# Nanobody substitutions at the interface with NusG

The target was transcription antitermination factor NusG from Brucellaceae.

Target sequence: MIMPDNKAFEETRILETANRLTERDPDRIKQRMQDKFLAIAAGNDSSVKQWFVLRTAHRKENDVHKAVIDAGIEAWLPMKKAIQQRRHTRPSKEIMIPVFSGYLFVKAVSCAESWVGLSRIDGAVSLIFGQQGALVVSDKYMNDLMCLTDAGSFNEGRSLPHFKGGERVSYDLAGNVFNGVVEGYVGTRAARVLSFIFGQERVIEVPLANLKKSA

Starting nanobody, numbered sequentially along the chain: EVQLVESGGGLVQPGGSLRLSCAASGFTFRLYNMAWYRQAPGKGRELVAGINSRGITYYADSVKGRFTISRDNAKNTLYLQMNSLRPEDTAVYYCAANSYGPPWYEDYMDYWGQGTLVTVSS

Here is the predicted structure of the unmutated complex.
């Protein structure tokens, strides 16, 4: 039976102590737990996954989307063409912006660890919750929305109806009717609409071409 | 460390075919959108073809019907099959990837390869 020499034993003990001290760093502990929660959300090929809605801070949609994707979690940020208006009569610039400002869709394992991990991504605010946990978006709705986005249905450039502030409106998105109240205009082709979307009251930008006056 | 490594370029006669490959590492390939861009001498870089993470493809009009983009998520590899090559297809071809936005806008690309030269000449 061979006893370790004192030098080898001391080096092993030093390494073990250093690892324990590293593991107790609060920032590293938080990061490891976040990494674990996101790994749970990503699951594997045999995991059952559902679509959820992740609310983000203003202008953080792209950053949050990349963080979700880099964690191995499927996500979709619907984008549309828009015209960026500049001061001093500079030429207008075509840009791509989110269809639903402040939201993106994530496909993840449905459990509390997933919901916590997703909600704690830098730039994320929260998932949208219902009575039984995070609100699930059906695969049918997701497929219909992706088809509409691929067809350019949210792009600017169509003949447009006029709406007053405070007017009740509706829009049909992927076979589902949503209702809201016009708060104002975004440029000449979209309105800010206070609406129930994904079970929550939110102000969203809706193209005027997609709005109808409701009774 | 993210790497995109193109291969398969070379000299080919007009009407010939080439298949480009792009080996990817350092990111979750199956969830990224992928694209091929090219830059001919004296010209800006232009999109050739794109394929999103769901498999939806897009082609520049100049290559539609002649080029086919595809991906193999198991091998983390992007392909471009180029048929009926013409002298105007001569360019350095670049593999590119993005996590968000459409793959047909160059400004949205997160990662680029170093390129592979394709020369179509008699």
């Amino acid at each position: 039976m061979i006893m370790p020499d004192n030098k080898a034993f001391e080096e092993t003990r030093i390494l073990e102590t250093a690892n324990r001290l590293t593991e107790r760093d609060p920032d590293r502990i938080k990061q490891r737990m976040q990494d674990k929660f996101l790994a749970i959300a990503a699951g594997n090929d045999s995991s059952v996954k559902q679509w959820f809605v992740l609310r983000t801070a203003h202008r953080k949609e792209n950053d949050v989307h990349k963080a979700v994707i880099d964690a191995g979690i499927e996500a979709w940020l619907p984008m549309k063409k828009a015209i960026q208006q500049r001061r001093h009569t500079r030429p207008s610039k075509e840009i791509m912006i989110p269809v639903f400002s402040g939201y993106l869709f994530v496909k993840a394992v449905s459990c509390a660890e997933s919901w916590v991990g997703l909600s704690r991504i830098d730039g994320a605010v929260s998932l949208i919750f219902g009575q039984q946990g995070a609100l699930v978006v059906s695969d049918k709705y997701m497929n219909d929305l992706m088809c509409l986005t691929d067809a350019g249905s949210f792009n600017e450039g169509r003949s447009l109806p006029h709406f007053k502030g405070g007017e009740r409106v509706s829009y049909d998105l992927a076979g589902n009717v949503f209702n809201g109240v016009v708060e104002g205009y975004v440029g000449t082709r979209a309105a800010r609409v206070l609406s129930f979307i994904f079970g929550q009251e939110r102000v969203i930008e809706v193209p005027l071409a997609n709005l109808k006056k409701s009774a | 460390e993210v790497q995109l490594v193109e291969s398969g370029g070379g000299l080919v006669q007009p009407g010939g075919s080439l298949r480009l490959s792009c080996a990817a590492s350092g990111f979750t390939f199956r969830l990224y959108n992928m694209a091929w861009y090219r830059q001919a001498p004296g010209k800006g870089r232009e999109l050739v073809a794109g394929i999103n993470s769901r498999g939806i493809t897009y082609y520049a009009d100049s290559v539609k019907g002649r080029f086919t983009i595809s991906r193999d998520n198991a091998k983390n590899t992007l392909y471009l099959q180029m048929n009926s090559l013409r002298p105007e297809d001569t360019a350095v071809y670049y593999c590119a990837a993005n996590s968000y936005g459409p793959p047909w806008y160059e400004d949205y690309m997160d990662y680029w390869g170093q390129g592979t030269l394709v020369t179509v000449s008699s």

All structures and changes in binding described here were computed rather than measured.

## 1. R54V

For the R54V variant in CDR2, we'd expect much weaker binding than for the starting design. R54 had rested against target M146, and with valine the nanobody could not be placed reliably on NusG. A short, branched side chain probably lacked the necessary reach.

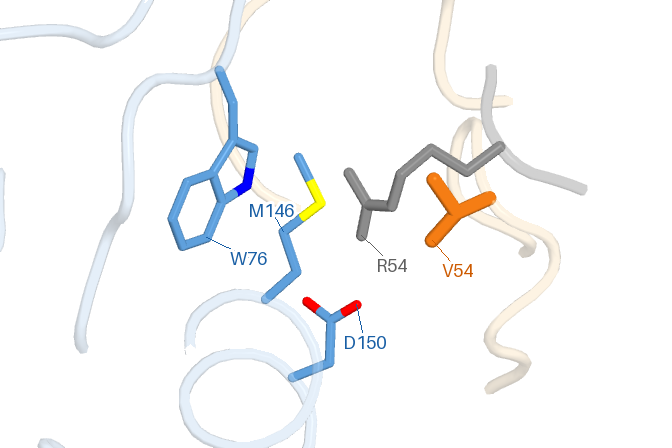
R54V, with the old side chain in gray, the new one in orange, and target W76, M146 and D150 in blue. Each close-up shows one of several predicted models, with close polar atoms joined by dashes; the description keeps to bonds found in a majority of the models.

## 2. L31I and S99D

Combining L31I in CDR1 with S99D in CDR3 was predicted to strongly disfavor complex formation. L31 had covered target I69, G72, I73 and E74, while S99 touched target K66 and I69 and hydrogen-bonded through its backbone to H65. No dependable binding geometry emerged. Either isoleucine's branching near the backbone or aspartate's charge could have been responsible.

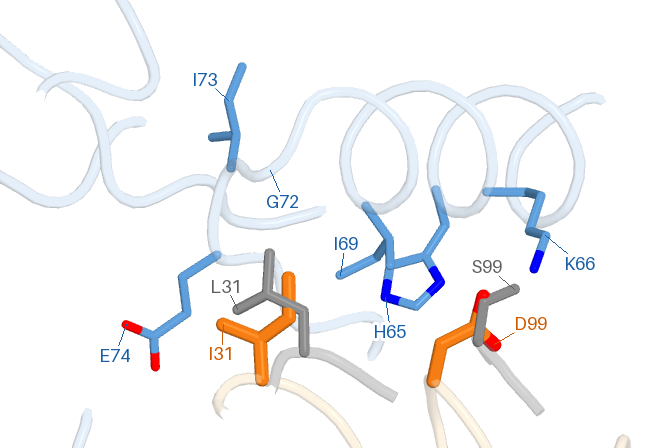
L31I and S99D with target H65, K66, I69 and G72 to E74.

## 3. R30H and L31M

In the predictions, the CDR1 pair R30H and L31M appeared to compromise binding severely. R30 had hydrogen-bonded to the backbone of target G72, part of the patch under L31. Both substitutions therefore altered the same attachment point, but the modelled complex was too uncertain to show what failed.

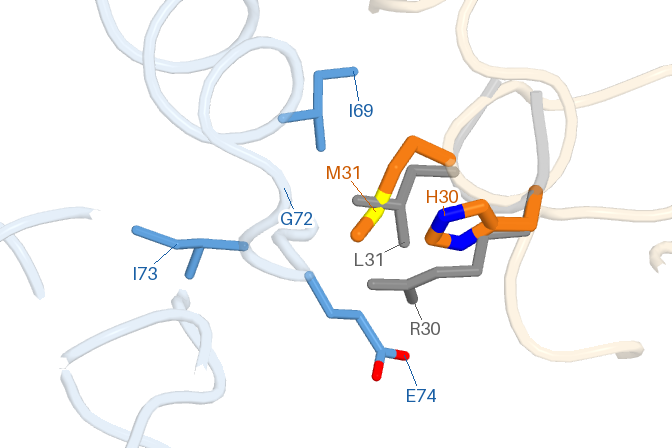
R30H and L31M beside target I69, G72, I73 and E74.

## 4. Y105D

With Y105D in CDR3, we'd expect weaker binding than for the current lead, still the starting design. Y105 had lain against target M96, whereas aspartate made no consistent contact. Methionine packs well against aromatic rings, and a small carboxylate was probably a poor replacement.

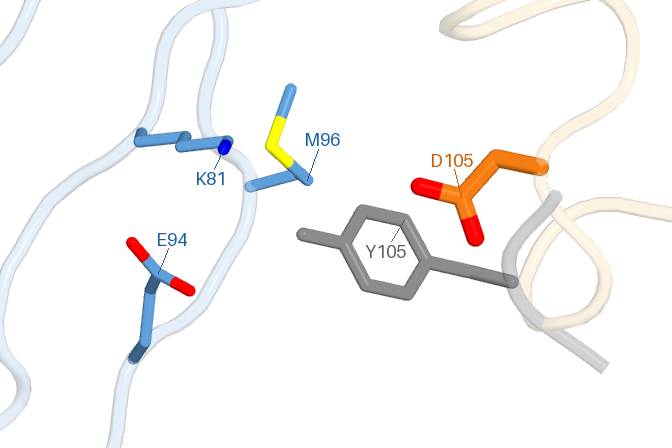
Y105D with target K81, E94 and M96.

## 5. R54T

The CDR2 substitution R54T was predicted to disfavor complex formation heavily. Like valine, threonine left the binding orientation unresolved. Its hydroxyl offered no rescue, suggesting that polarity alone could not replace arginine's long side chain against target M146.

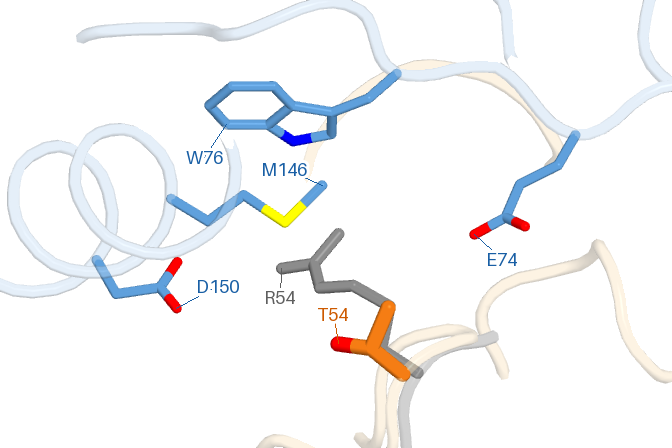
R54T with target E74, W76, M146 and D150.

## 6. L31F and Y58N

As modelled, L31F in CDR1 together with Y58N in CDR2 appeared to boost binding, and this design became the current lead. F31 covered the same target residues as leucine: I69, G72, I73 and E74. Binder T28 gained a hydrogen bond to the target's I69 backbone, and binder R30 no longer sat near the positive charge of target K49.

Neither residue at position 58 made consistent contact. The broader ring at 31 may have fitted its patch better, but neither substitution was tested alone.

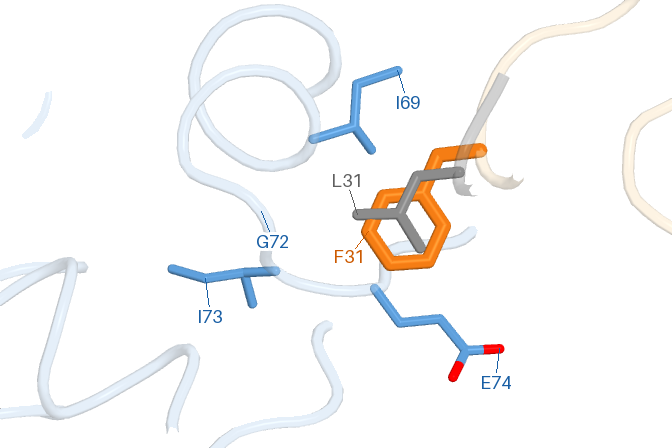
L31F beside target I69, G72, I73 and E74.

## 7. Y32R

For Y32R in CDR1, expected binding was weaker than the current lead's. Arginine kept tyrosine's contact with target I69 and turned its hydrogen bond with D70 into a salt bridge. However, binder T28 lost its hydrogen bond, and binder R30 again approached target K49. Salt bridges must repay the cost of stripping water from their charges, so this one may have gained too little to offset those changes.

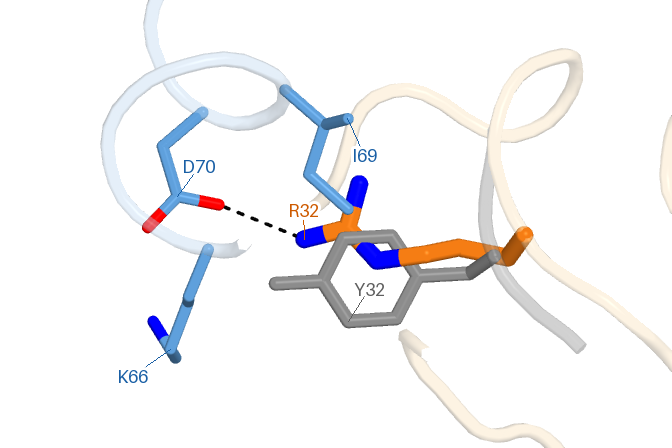
Y32R with target K66, I69 and D70.

## 8. S99N and Y100N

Together, S99N and Y100N in CDR3 were predicted to disfavor complex formation. N99 preserved the hydrogen bond from its backbone to target H65. In the current lead, Y100 lay against target N62, L77 and M79, while N100 instead hydrogen-bonded to N62 and touched H65. Binder T28 also lost its hydrogen bond. The new polar contact apparently did not compensate, though either substitution could have caused the decline.

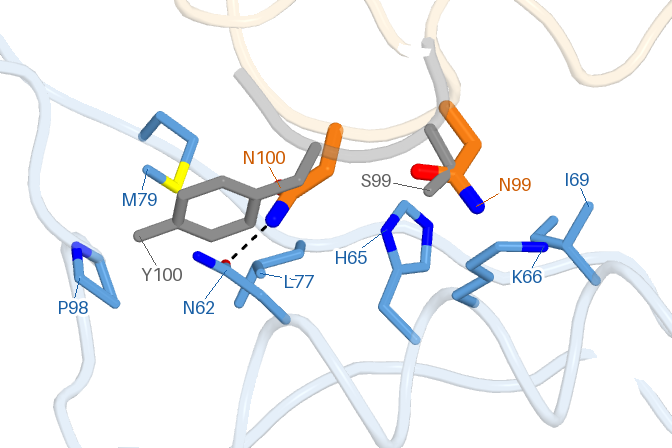
S99N and Y100N with target N62, H65, K66, I69, L77 and M79.

## 9. R54W

In the calculations, R54W in CDR2 appeared to compromise binding badly. The current lead's R54 both leaned on target M146 and formed a salt bridge with D150, while tryptophan yielded no trustworthy complex. With valine, threonine and now a large aromatic all faring poorly, arginine's combination of reach, flexibility and positive charge seemed important.

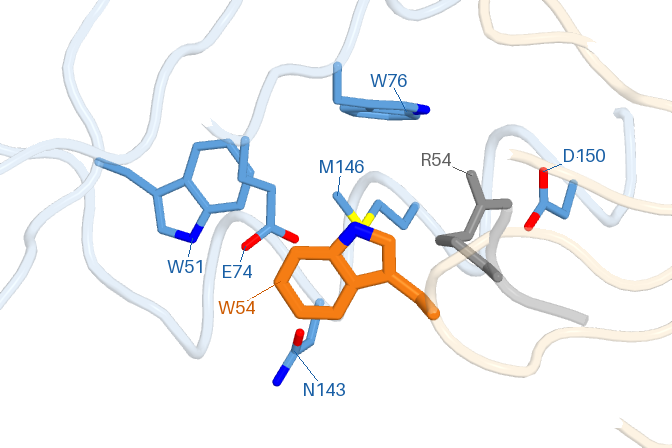
R54W with target W51, E74, W76, N143, M146 and D150.

## 10. Y100F

For the Y100F variant in CDR3, we'd expect binding to fall below the current lead's. Phenylalanine touched target N62, L77 and M79 just as tyrosine had. The contacts did not explain the cost of removing the hydroxyl.

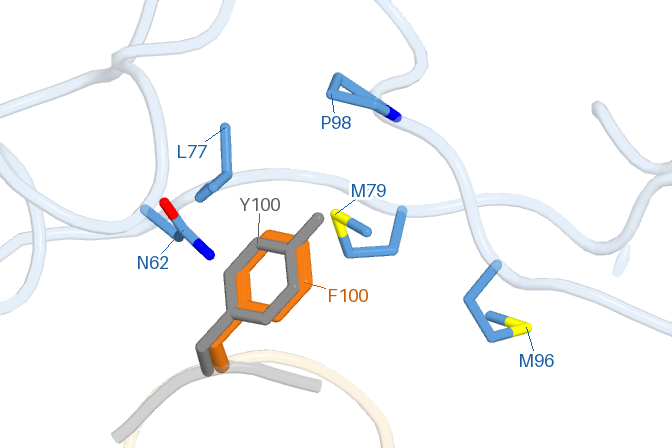
Y100F with target N62, L77, M79, M96 and P98.

## 11. S99Y

S99Y in CDR3 was predicted to favor complex formation and was carried forward. In the preceding lead, S99 had offered only a hydrogen bond from its backbone to target H65. Tyrosine lay along the target helix, touching N62, H65, K66 and I69 and hydrogen-bonding to N62. That wider coverage plausibly drove the gain.

CDR1 contacts shifted too. Binder R30 formed a salt bridge with target E74 while returning near K49, and binder T28 and Y32 lost their hydrogen bonds to the target.

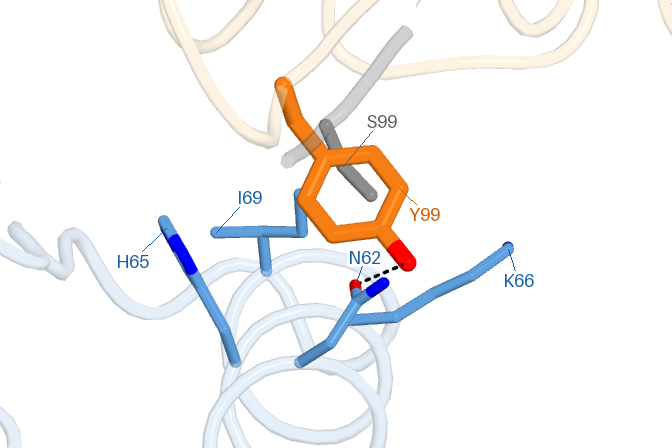
S99Y beside target N62, H65, K66 and I69.

## 12. S53A

As computed, S53A in CDR2 appeared to be neutral and was not kept. Neither serine nor alanine engaged the target consistently, which fitted the lack of an effect.

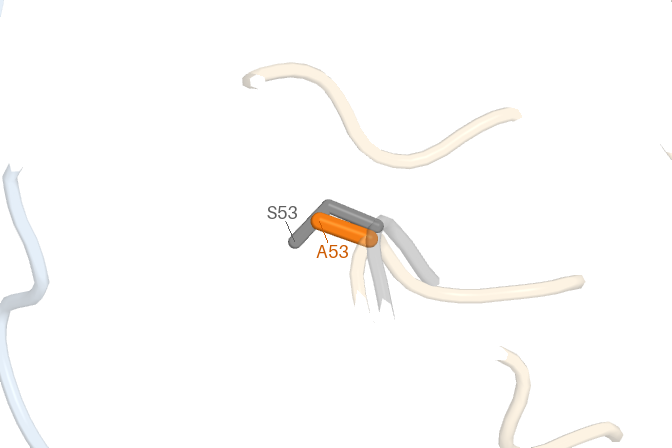
S53A, with no target residue near enough to be drawn.

## 13. F31Y and Y108I

With F31Y in CDR1 and Y108I in CDR3, we'd expect far weaker binding than the current lead's. Y31 retained phenylalanine's contacts and added hydrogen bonds to the target backbone at G72 and E74. I108 still touched target M96 but lost tyrosine's hydrogen bond to that residue's backbone.

Elsewhere on the binder, T28 regained its bond to target I69 and Y105 reached target K81. Binder R30 left both target K49 and its salt bridge with E74, and binder Y99 lost its bond to target N62. Losing the anchor at 108 or burying a hydroxyl at 31 could each have been costly, and this design could not separate them.

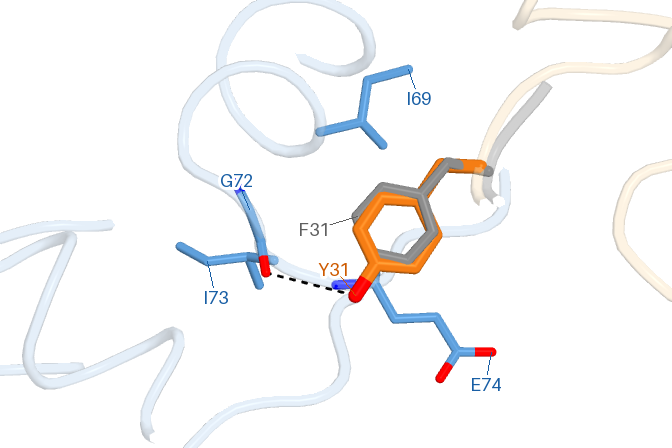
F31Y beside target I69, G72, I73 and E74.

## 14. Y100A

Y100A in CDR3 was predicted to favor complex formation and joined the current lead. Tyrosine had pressed against target N62, L77 and M79, whereas alanine only grazed these and H65. Binder Y108 gained contact with target I95, and binder Y99 exchanged its earlier hydrogen bond with target N62 for one to that residue's backbone.

With tyrosine now at 99, removing the neighboring ring may have let the loop settle better. The earlier substitutions at 100 were made without Y99, so the benefit could have depended on it.

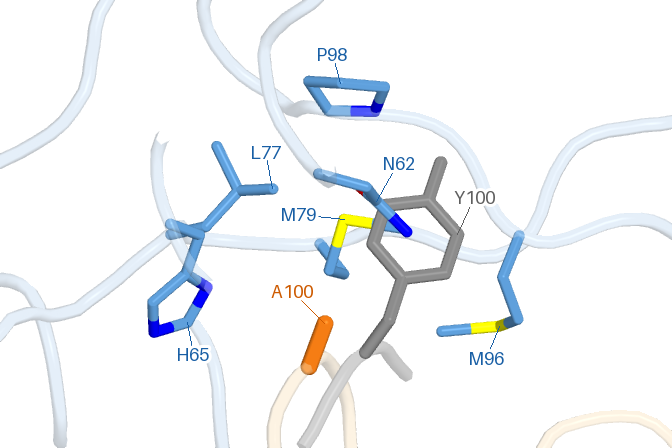
Y100A with target N62, H65, L77, M79, M96 and P98.

## 15. Y99T

In the predictions, Y99T in CDR3 appeared to compromise binding sharply. Threonine kept only the contact with target I69, giving up H65, K66 and the hydrogen bond to the N62 backbone. Binder Y108 also lost target I95. Binder Y32 bonded to target D70 again, and binder D110 and Y111 engaged target K66, but these gains apparently could not replace a ring spanning the helix.

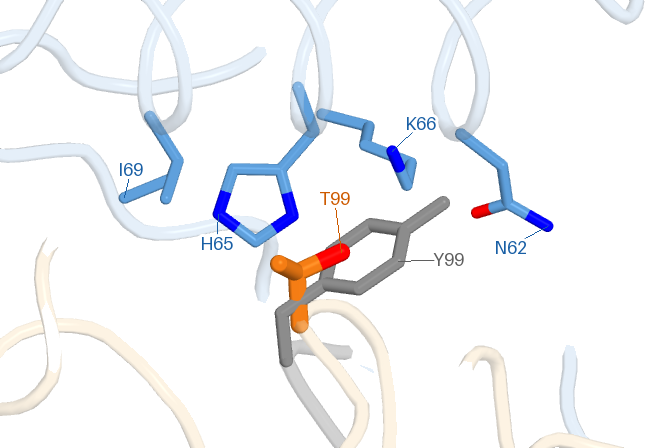
Y99T beside target N62, H65, K66 and I69.

## 16. A100H

For A100H in CDR3, expected binding was weaker than the current lead's. Histidine only brushed target N62 and H65 and lost alanine's faint contact with L77 and M79. It added bulk and polarity without useful packing, consistent with a preference for a small neighbor beside binder Y99.

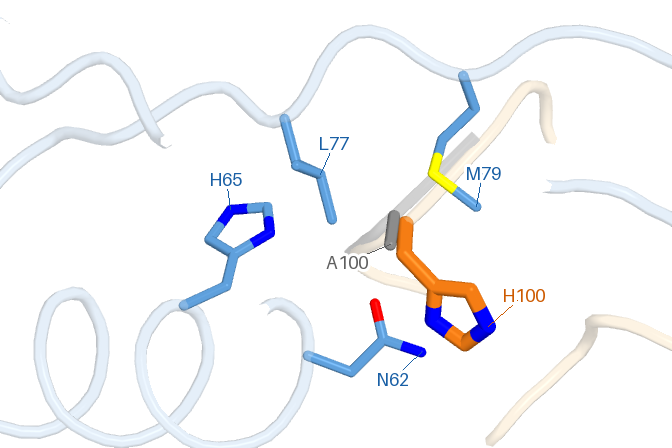
A100H with target N62, H65, L77 and M79.

## 17. N52Y

N52Y in CDR2 was predicted to disfavor complex formation. Both asparagine and tyrosine made only marginal contact with target D150, so the contacts left the decline unexplained.

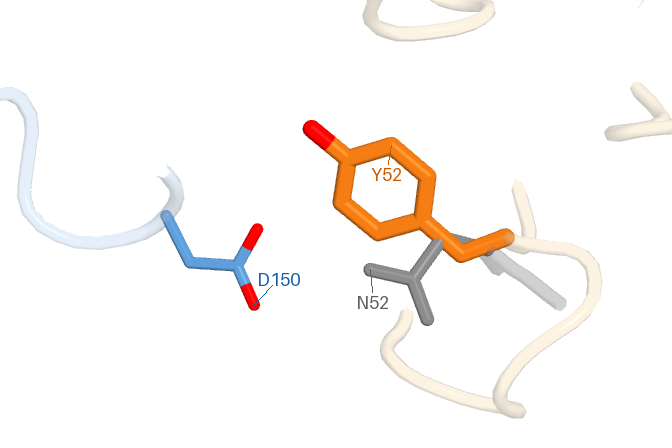
N52Y near target D150.

## The final design and what the predictions favor

Design 14 was the best overall, carrying L31F, Y58N, S99Y and Y100A. Its interface was confidently modelled, and its predicted binding was much stronger than the starting nanobody's.

Final sequence: EVQLVESGGGLVQPGGSLRLSCAASGFTFRFYNMAWYRQAPGKGRELVAGINSRGITNYADSVKGRFTISRDNAKNTLYLQMNSLRPEDTAVYYCAANYAGPPWYEDYMDYWGQGTLVTVSS

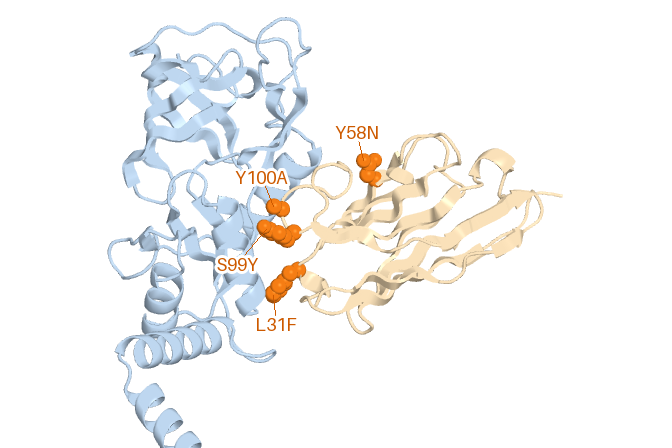
The final complex, with the target in pale blue, the binder in pale orange and side chains that differ from the start as orange spheres.

The predictions favored aromatic coverage of the target helix from N62 to I69 and the loop after it. Binder Y99 lay along the helix, while F31, introduced alongside N58, covered I69 and G72 to E74. Binder position 32 did better with tyrosine than arginine against target I69. At binder position 54, arginine was preferred, supplying a long chain for target M146 and a charge for D150. Binder P102, Y105 and Y108 gathered around target M96, with Y108 also bonding to its backbone. Beside Y99, position 100 did best as alanine.

The predictions argued against replacing R54, shrinking Y99, putting aspartate at 105, or adding bulk at 52 or, once Y99 was present, at 100. They also gave little reason to chase polar contacts alone, since several designs gained a hydrogen bond or salt bridge and still lost predicted affinity.